The starting design is a nanobody modelled against the PAH domain of the transcriptional regulatory protein SIN3 from Saccharomyces cerevisiae.

Target sequence: VDVEFSQAISYVNKIKTRFADQPDIYKHFLEILQTYQREQKPINEVYAQVTHLFQNAPDLLEDFKKFLPDS

Starting binder: QVQLQESGGGLVQPGGSLRLSCAASGFTFSSYGMSWVRQAPGEGREWVSYIGKRGGSRYYADSVKGRFTIARDNVKNTLYLLMDSLKSDDTAVYYCARHFLGLLSLLLGGLFDVWGQGTQVTVSS

This is the structural model for those sequences.
């Protein structure tokens, strides 16, 4: 089943809310993704960096996996 | 190697129709959300439409809503854009583009990791 646009919006809001007191974490999340696009990084490196960023937020990591391409 | 190749562009009169195709190779097409993006001469790129990896989620820019239809055939590894009621403002090079994180990529600024070469659409009387 395809992810709907409302689910993507909800996920971004969940990240912002979770780290409202630490806004640099959301900025770092965006920076990881922008670096992937700019530098043509492998998706597994993106996943590793997101895993580290969200190591204390496993629900955010599980939700992130829903947007990854199928392997 | 990962490739996207657009085709089906051409010269058409206002009110006319065209169908663009985008052939994908070198990757598992059905694993990725896809978009069409266009660029008019001297302008930046404008996102046109998105389709989710299974074809169920379809979204359109307001400028094309009701006139354009995005579709995909995951057996043939092909993305389509059916363009009806074409206007001169639709004149542009049209690219297909692959999203590495589906709608999240689109929401966060159109994070595309693979682009095609483009196909020219010219709407002129």
């Amino acid at each position: 089943v395809d992810v709907e646009f409302s689910q993507a919006i909800s996920y971004v809001n969940k990240i912002k809310t979770r780290f409202a007191d630490q806004p640099d974490i959301y900025k770092h999340f965006l920076e990881i993704l922008q670096t992937y696009q700019r530098e043509q990084k492998p998706i597994n490196e993106v996943y590793a960096q997101v895993t580290h960023l969200f190591q204390n937020a496993p629900d955010l990591l599980e939700d992130f996996k829903k947007f990854l391409p199928d392997s | 190697q990962v490739q996207l190749q657009e085709s089906g562009g051409g010269l058409v009169q206002p009110g006319g129709s065209l169908r663009l195709s985008c052939a994908a190779s070198g990757f598992t097409f059905s694993s990725y959300g896809m978009s069409w993006v266009r660029q008019a001469p001297g302008e930046g790129r404008e996102w046109v439409s998105y389709i989710g990896k299974r074809g169920g989620s379809r979204y359109y820019a307001d400028s094309v809503k009701g006139r354009f239809t995005i579709a995909r055939d995951n057996v043939k590894n092909t993305l389509y854009l059916l363009m009806d009621s074409l206007k001169s403002d639709d004149t542009a090079v049209y690219y297909c583009a692959r999203h590495f994180l589906g709608l999240l990529s689109l929401l966060l600024g159109g994070l595309f990791d693979v682009w095609g070469q483009g196909t020219q659409v010219t709407v002129s009387s």

All structures and effects described here come from computational prediction, and real binding may differ.

The binder's CDR3 lays F100, L101, L103, L104, L107, L108 and L111 across a largely hydrophobic helical surface that includes target F5, A8, I9, V12, L30, L33, F64 and F67. CDR2 makes polar contacts around the target's acidic D2 and E4, while CDR1 rests against target P69 and D70. This design is the first running best, and each step tries swaps on the running best of the moment.

When you put G52S+L103R into the binder, predicted affinity falls sharply. Beforehand, binder G52 only grazes target D2, and L103 lies against target E4 and F5. The variant has no reliable pose. Arginine might seem a partner for the glutamate, but it plausibly spoils the nonpolar contact with the phenylalanine.

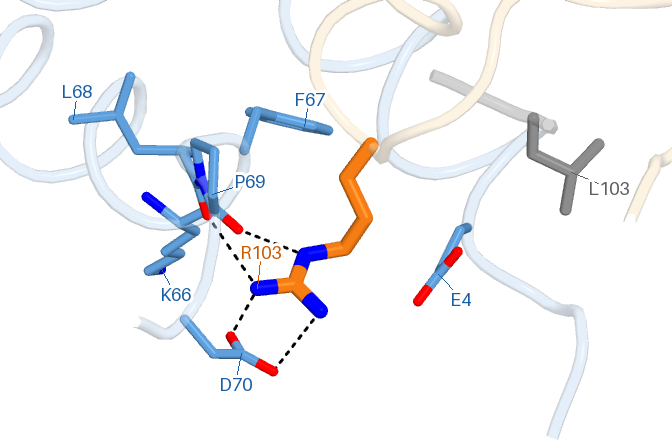
L103R near target E4 and K66 to D70, with the old binder laid onto the new pose, the old side chain gray, the new one orange and target residues blue. Only one of the repeated predictions is pictured each time, with dashes for its possible hydrogen bonds; the text follows the consensus of the predictions, so the two can differ.

The L103D+L107R substitution greatly reduces predicted affinity. Together these binder leucines cover target E4, F5, A8, I9 and V12, and without them the binder cannot be placed with confidence. Charged groups are costly to remove from water, and this mostly nonpolar patch probably offers little in return.

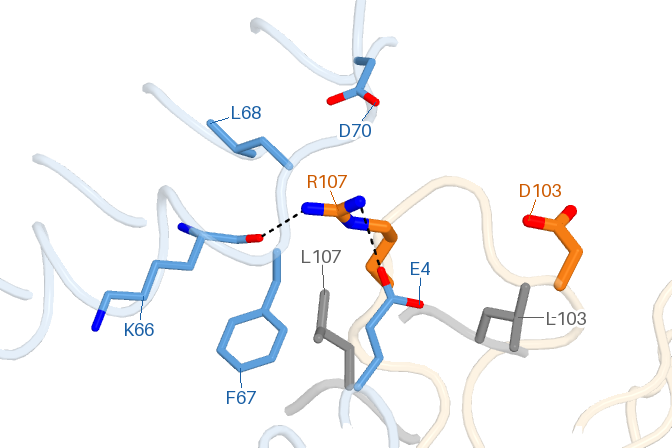
L103D+L107R with target E4, K66, F67, L68 and D70, the old binder overlaid on the new pose.

For K53R+R54Y+F112T, computed affinity is similar to that of the running best. Binder R53 keeps the salt bridge to target D70 and adds a hydrogen bond to the backbone of target L68, while Y54 gains one to target D70. Binder T112 still reaches target Q37 through its backbone, which needs no particular side chain. The added bonds bring no clear benefit, and the swaps are left behind.

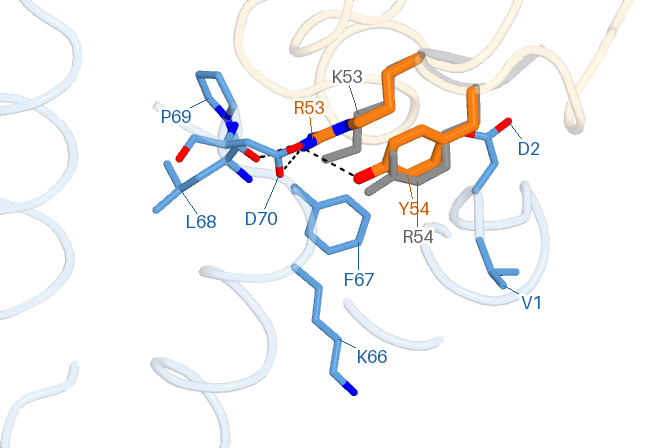
K53R+R54Y beside target V1, D2, L68 and D70.

If Y59T+G110H+D113N goes ahead, the running best is expected to remain by far the better binder. Binder Y59 originally hydrogen-bonds to target E4 and the F5 backbone, G110 brushes target Q37, and D113 hydrogen-bonds to target Y36. No dependable pose emerges afterward. Threonine may lack the tyrosine's reach, though any of the swaps could contribute.

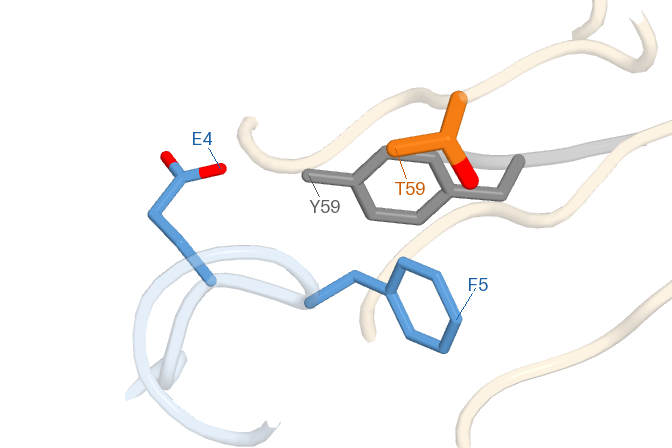
Y59T beside target E4 and F5.

All told, the L111Q variant is predicted to bind more weakly. Binder L111 sits against target L33 and Q37, whereas glutamine leaves the pose uncertain. Because this swap comes alone, the loss belongs to it. Glutamine is similar in size but polar, which suggests that the site favors a hydrophobic side chain.

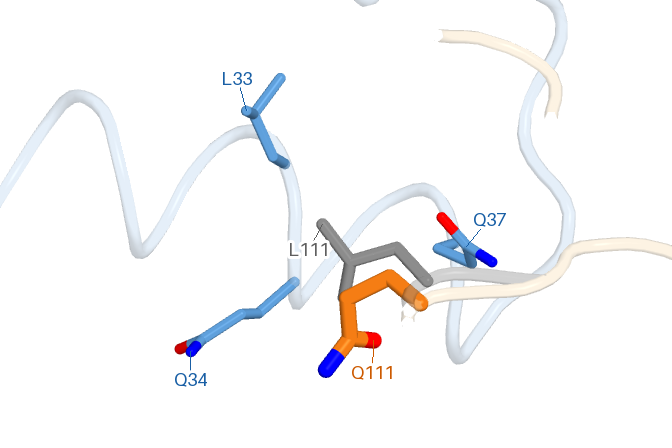
L111Q beside target L33, Q34 and Q37.

When you put S31R+K53R into the binder, modelled affinity falls. Binder R31 forms a salt bridge with target D70 but gives up serine's hydrogen bond to that residue's backbone and its contact with target P69. Binder position 53 meanwhile loses its own bridge to target D70. The charge pair thus appears merely to move, while CDR3 loses some packing against target L33 and L68.

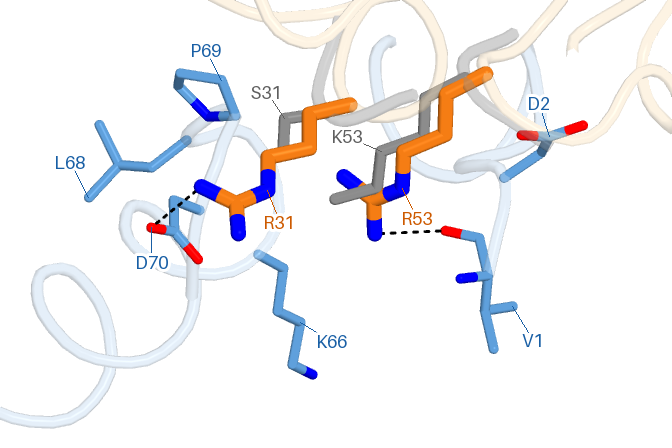
S31R+K53R among target V1, D2, P69 and D70.

The L103M+L107I substitution enhances predicted affinity and becomes the running best. Binder M103 retains target E4 and F5, extends to A8 and makes a backbone hydrogen bond to E4. Binder I107 keeps target F5, A8 and I9 but leaves V12. Flexible methionine may follow this helix more closely. Polar contacts also shift, with binder S57 and Y59 gaining hydrogen bonds to target D2 and binder K53 losing its salt bridge, so no single change can take the credit.

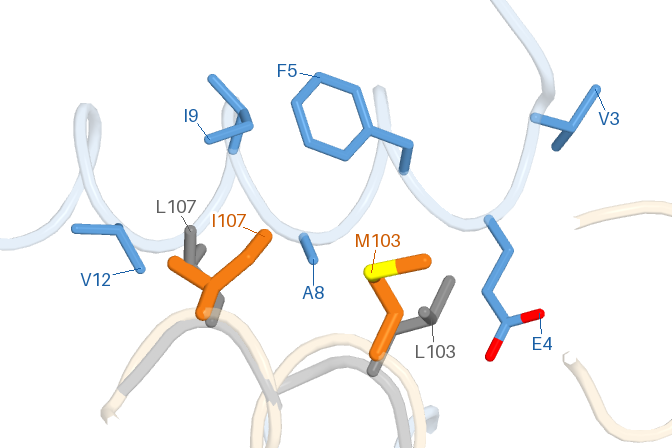
L103M+L107I against target E4, F5, A8, I9 and V12.

For Y50R+M103K, computed affinity is far lower than that of the running best. Binder Y50 supplies a hydrogen bond to target E4, and M103 covers target E4, F5 and A8. With both made positive, there is no trustworthy pose. A nearby acidic residue apparently cannot make up for the lost hydrogen bond and nonpolar packing.

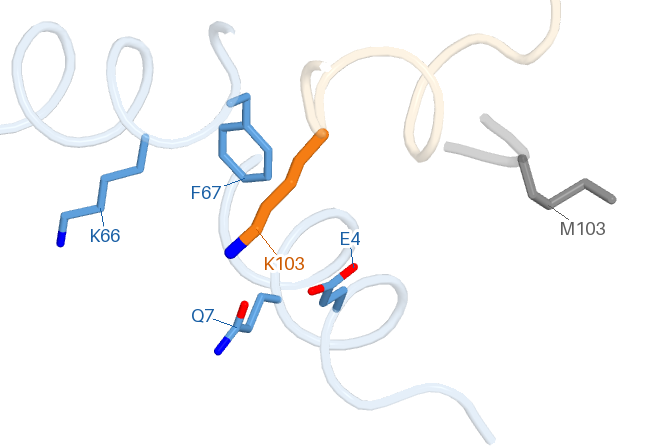
M103K with target E4, Q7, K66 and F67, the old binder overlaid on the new pose.

If G56R+R58I+F112Y goes ahead, the running best is expected to be outperformed, so these swaps are carried forward. Binder positions 56 and 58 in CDR2 make no consistent target contact before or after, and Y112 keeps the backbone hydrogen bond to target Q37. The contacts do not explain the gain.

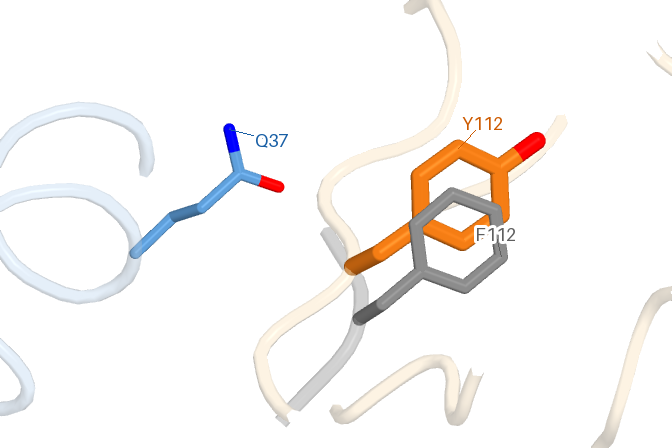
F112Y beside target Q37.

All told, the S57N+I107W+L111Q variant is predicted to bind much more weakly. In the running best, binder S57 hydrogen-bonds to target D2 and E4, I107 fits against target F5, A8 and I9, and L111 meets target L33. The variant's placement is uncertain. L111Q is already unfavorable alone, and tryptophan may be too bulky for the isoleucine's place.

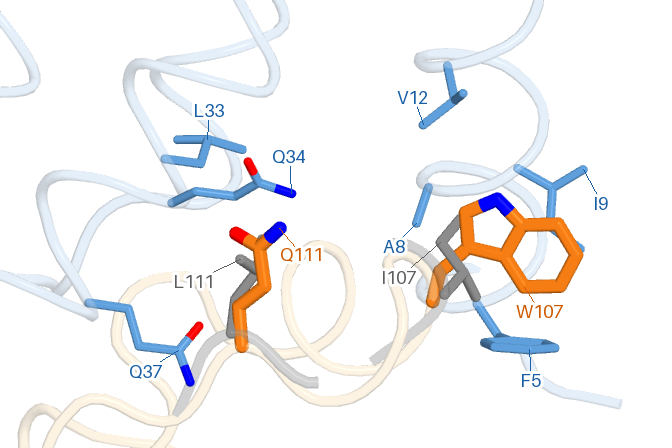
I107W+L111Q with target F5, A8, I9, V12, L33 and Q37.

When you put M103A+I107L into the binder, predicted affinity holds, and the running best stays. Binder A103 still touches target E4 and F5 but loses A8, while L107 regains target V12. Binder L104 and L106 pick up target A8 and F5, respectively. Neighboring hydrophobic residues may therefore compensate for a smaller side chain at 103.

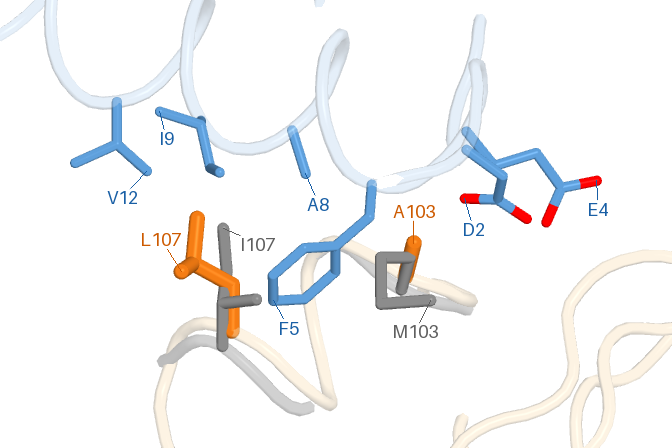
M103A+I107L against target E4, F5, A8, I9 and V12.

The H99L substitution enhances modelled affinity and joins the running best. Neither histidine nor leucine at this binder position, near the start of CDR3, makes lasting contact with the target. Binder I107, however, now reaches target V12. The effect is probably indirect, perhaps through how the loop is supported.

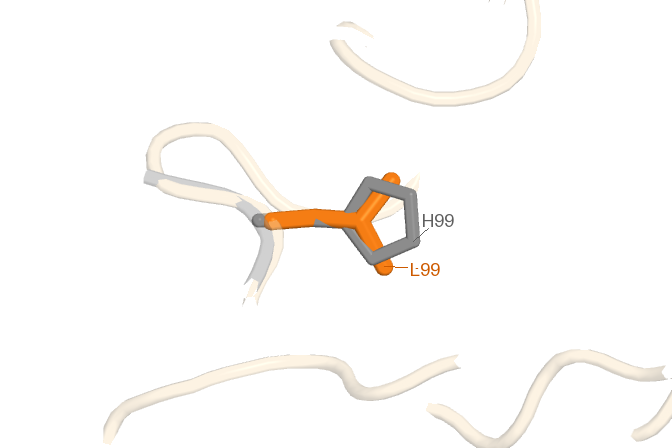
H99L, with no target residue close enough to be drawn.

For K53V+M103F, computed affinity is far lower than that of the running best. Binder position 53 only skims the target either way, and F103 meets the same target E4, F5 and A8 as methionine. Elsewhere, binder I107 loses target V12 and Y59 loses packing against target D2, although other contacts appear. A rigid ring may displace the loop, but the contacts hardly account for so large a drop.

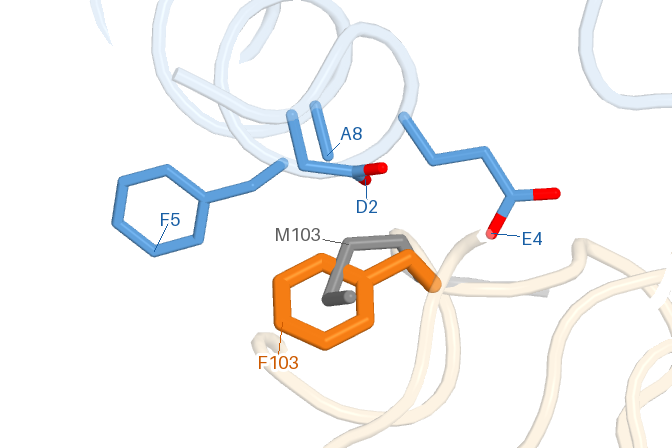
M103F beside target D2, E4, F5 and A8.

If K53R+F100W goes ahead, the running best is expected to stay the better binder. Binder R53 gains a hydrogen bond to the backbone of target F67. Binder W100 keeps target L33 and Y36 and extends to I43 and V46, yet binder I107 slips off target V12. The larger ring may disturb the fit elsewhere, a reminder that touching more of the target need not help.

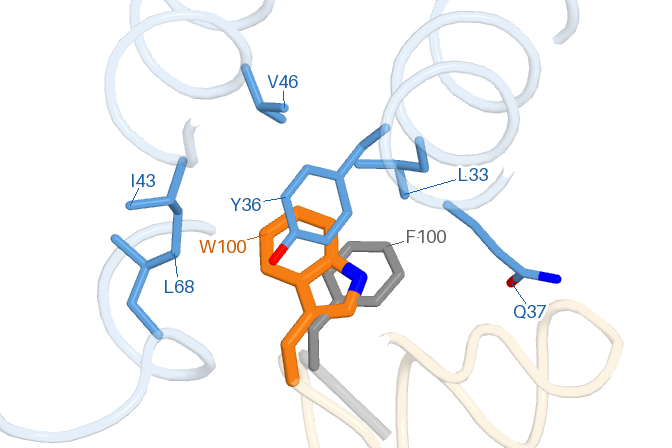
F100W among target L33, Y36, I43 and V46.

All told, the Y32W+I107D variant is predicted to bind far more weakly. Binder Y32 rests on target P69 and I107 on target F5, A8, I9 and V12, but their replacements yield no convincing pose. A carboxylate facing that nonpolar patch is the likelier problem, though the tryptophan is not tested separately.

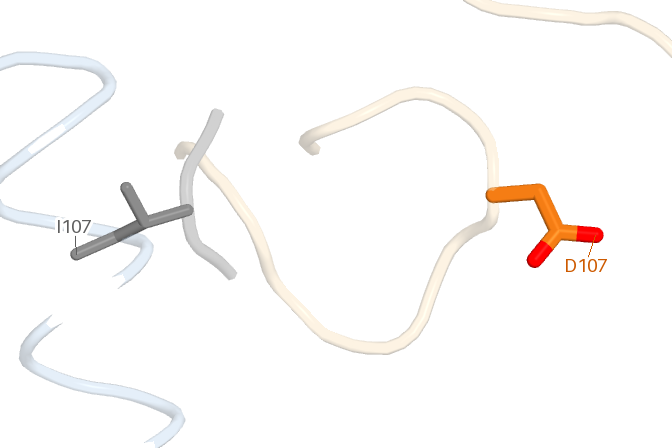
I107D, with the old binder overlaid on the new pose and no target residue near enough to draw.

When you put F100L+M103P into the binder, predicted affinity falls. Binder L100 keeps target Y36 but loses L33. Binder P103 retains methionine's partners and adds target V3, while binder Y50 and S57 lose hydrogen bonds to target E4 and D2, respectively. Leucine may underfill its site, and proline may constrain the loop unfavorably.

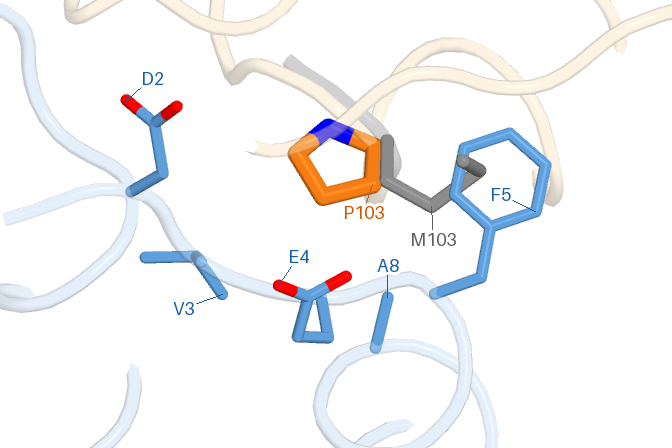
M103P beside target D2, V3, E4, F5 and A8.

The Y59Q+L111A substitution strongly reduces modelled affinity. Binder Q59 still touches target F5 but loses the tyrosine's hydrogen bond and packing with target D2. Binder A111 meets target Q37 instead of L33. CDR2 also rearranges, trading hydrogen bonds from binder Y50 and S57 for backbone bonds from K53 and R54. Trimming both side chains plausibly weakens separate parts of the interface at once.

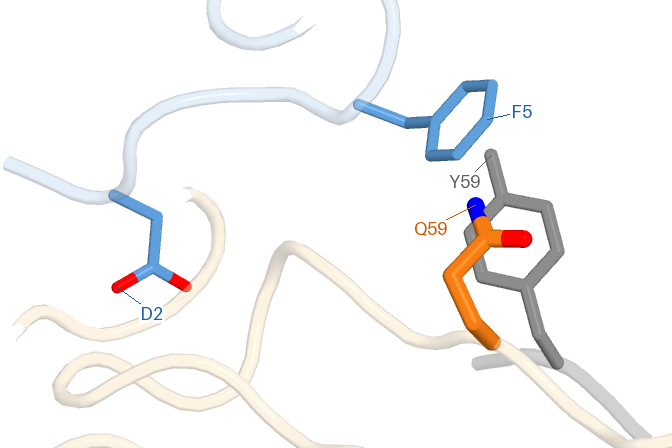
Y59Q beside target D2 and F5.

For S31Y+G52H, computed affinity is about the same as that of the running best, and the swaps are not kept. Binder Y31 moves from target P69 and D70 to D70 and S71, and H52 settles against target E4, which glycine scarcely reaches. Binder R54 gains a salt bridge to target D70, but S57 loses its bond to target D2 and I107 leaves target V12. Gains and losses seem to cancel.

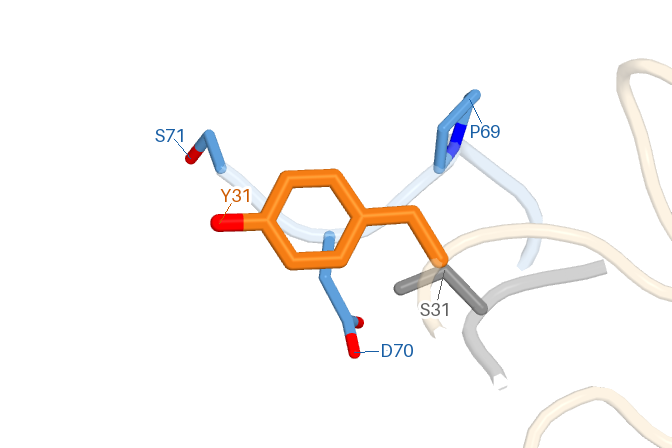
S31Y beside target P69, D70 and S71.

The best design overall carries G56R+R58I+H99L+L103M+L107I+F112Y. It has a confidently modelled interface and is predicted to bind far better than the start.

Final binder: QVQLQESGGGLVQPGGSLRLSCAASGFTFSSYGMSWVRQAPGEGREWVSYIGKRGRSIYYADSVKGRFTIARDNVKNTLYLLMDSLKSDDTAVYYCARLFLGMLSLILGGLYDVWGQGTQVTVSS

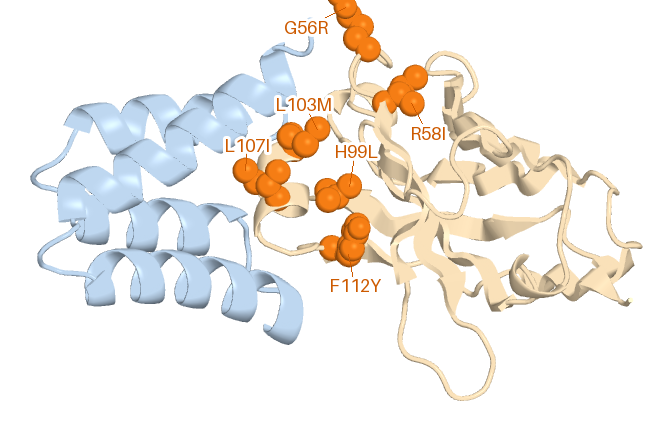
The whole final complex, with the target pale blue, the binder pale orange and side chains that differ from the start as orange spheres.

Against this target, the predictions favor a hydrophobic CDR3 of well-matched size. Binder F100, L101, L104, L108 and L111 cover the surface around target Y11, L30, L33, Y36 and F67. Methionine at binder 103 with isoleucine at 107 suits the target helix from E4 to V12, and alanine paired with leucine does about as well. Leucine is preferred to histidine at binder 99, despite making no steady contact. Around this core, the favored design keeps hydrogen-bonding groups: binder Y50, S57 and Y59 toward target D2 and E4, binder D113 toward target Y36, and the backbone of binder 112 toward target Q37.

The predictions disfavor polar glutamine at binder 111. They also disfavor variants with charge at binder 103 or 107, larger rings at 100, 103 or 107, proline at 103, or smaller side chains at 59, 100 or 111, although that evidence comes from combined swaps. Extra contacts around target D70 bring no clear predicted gain, so the fit of the nonpolar core comes first.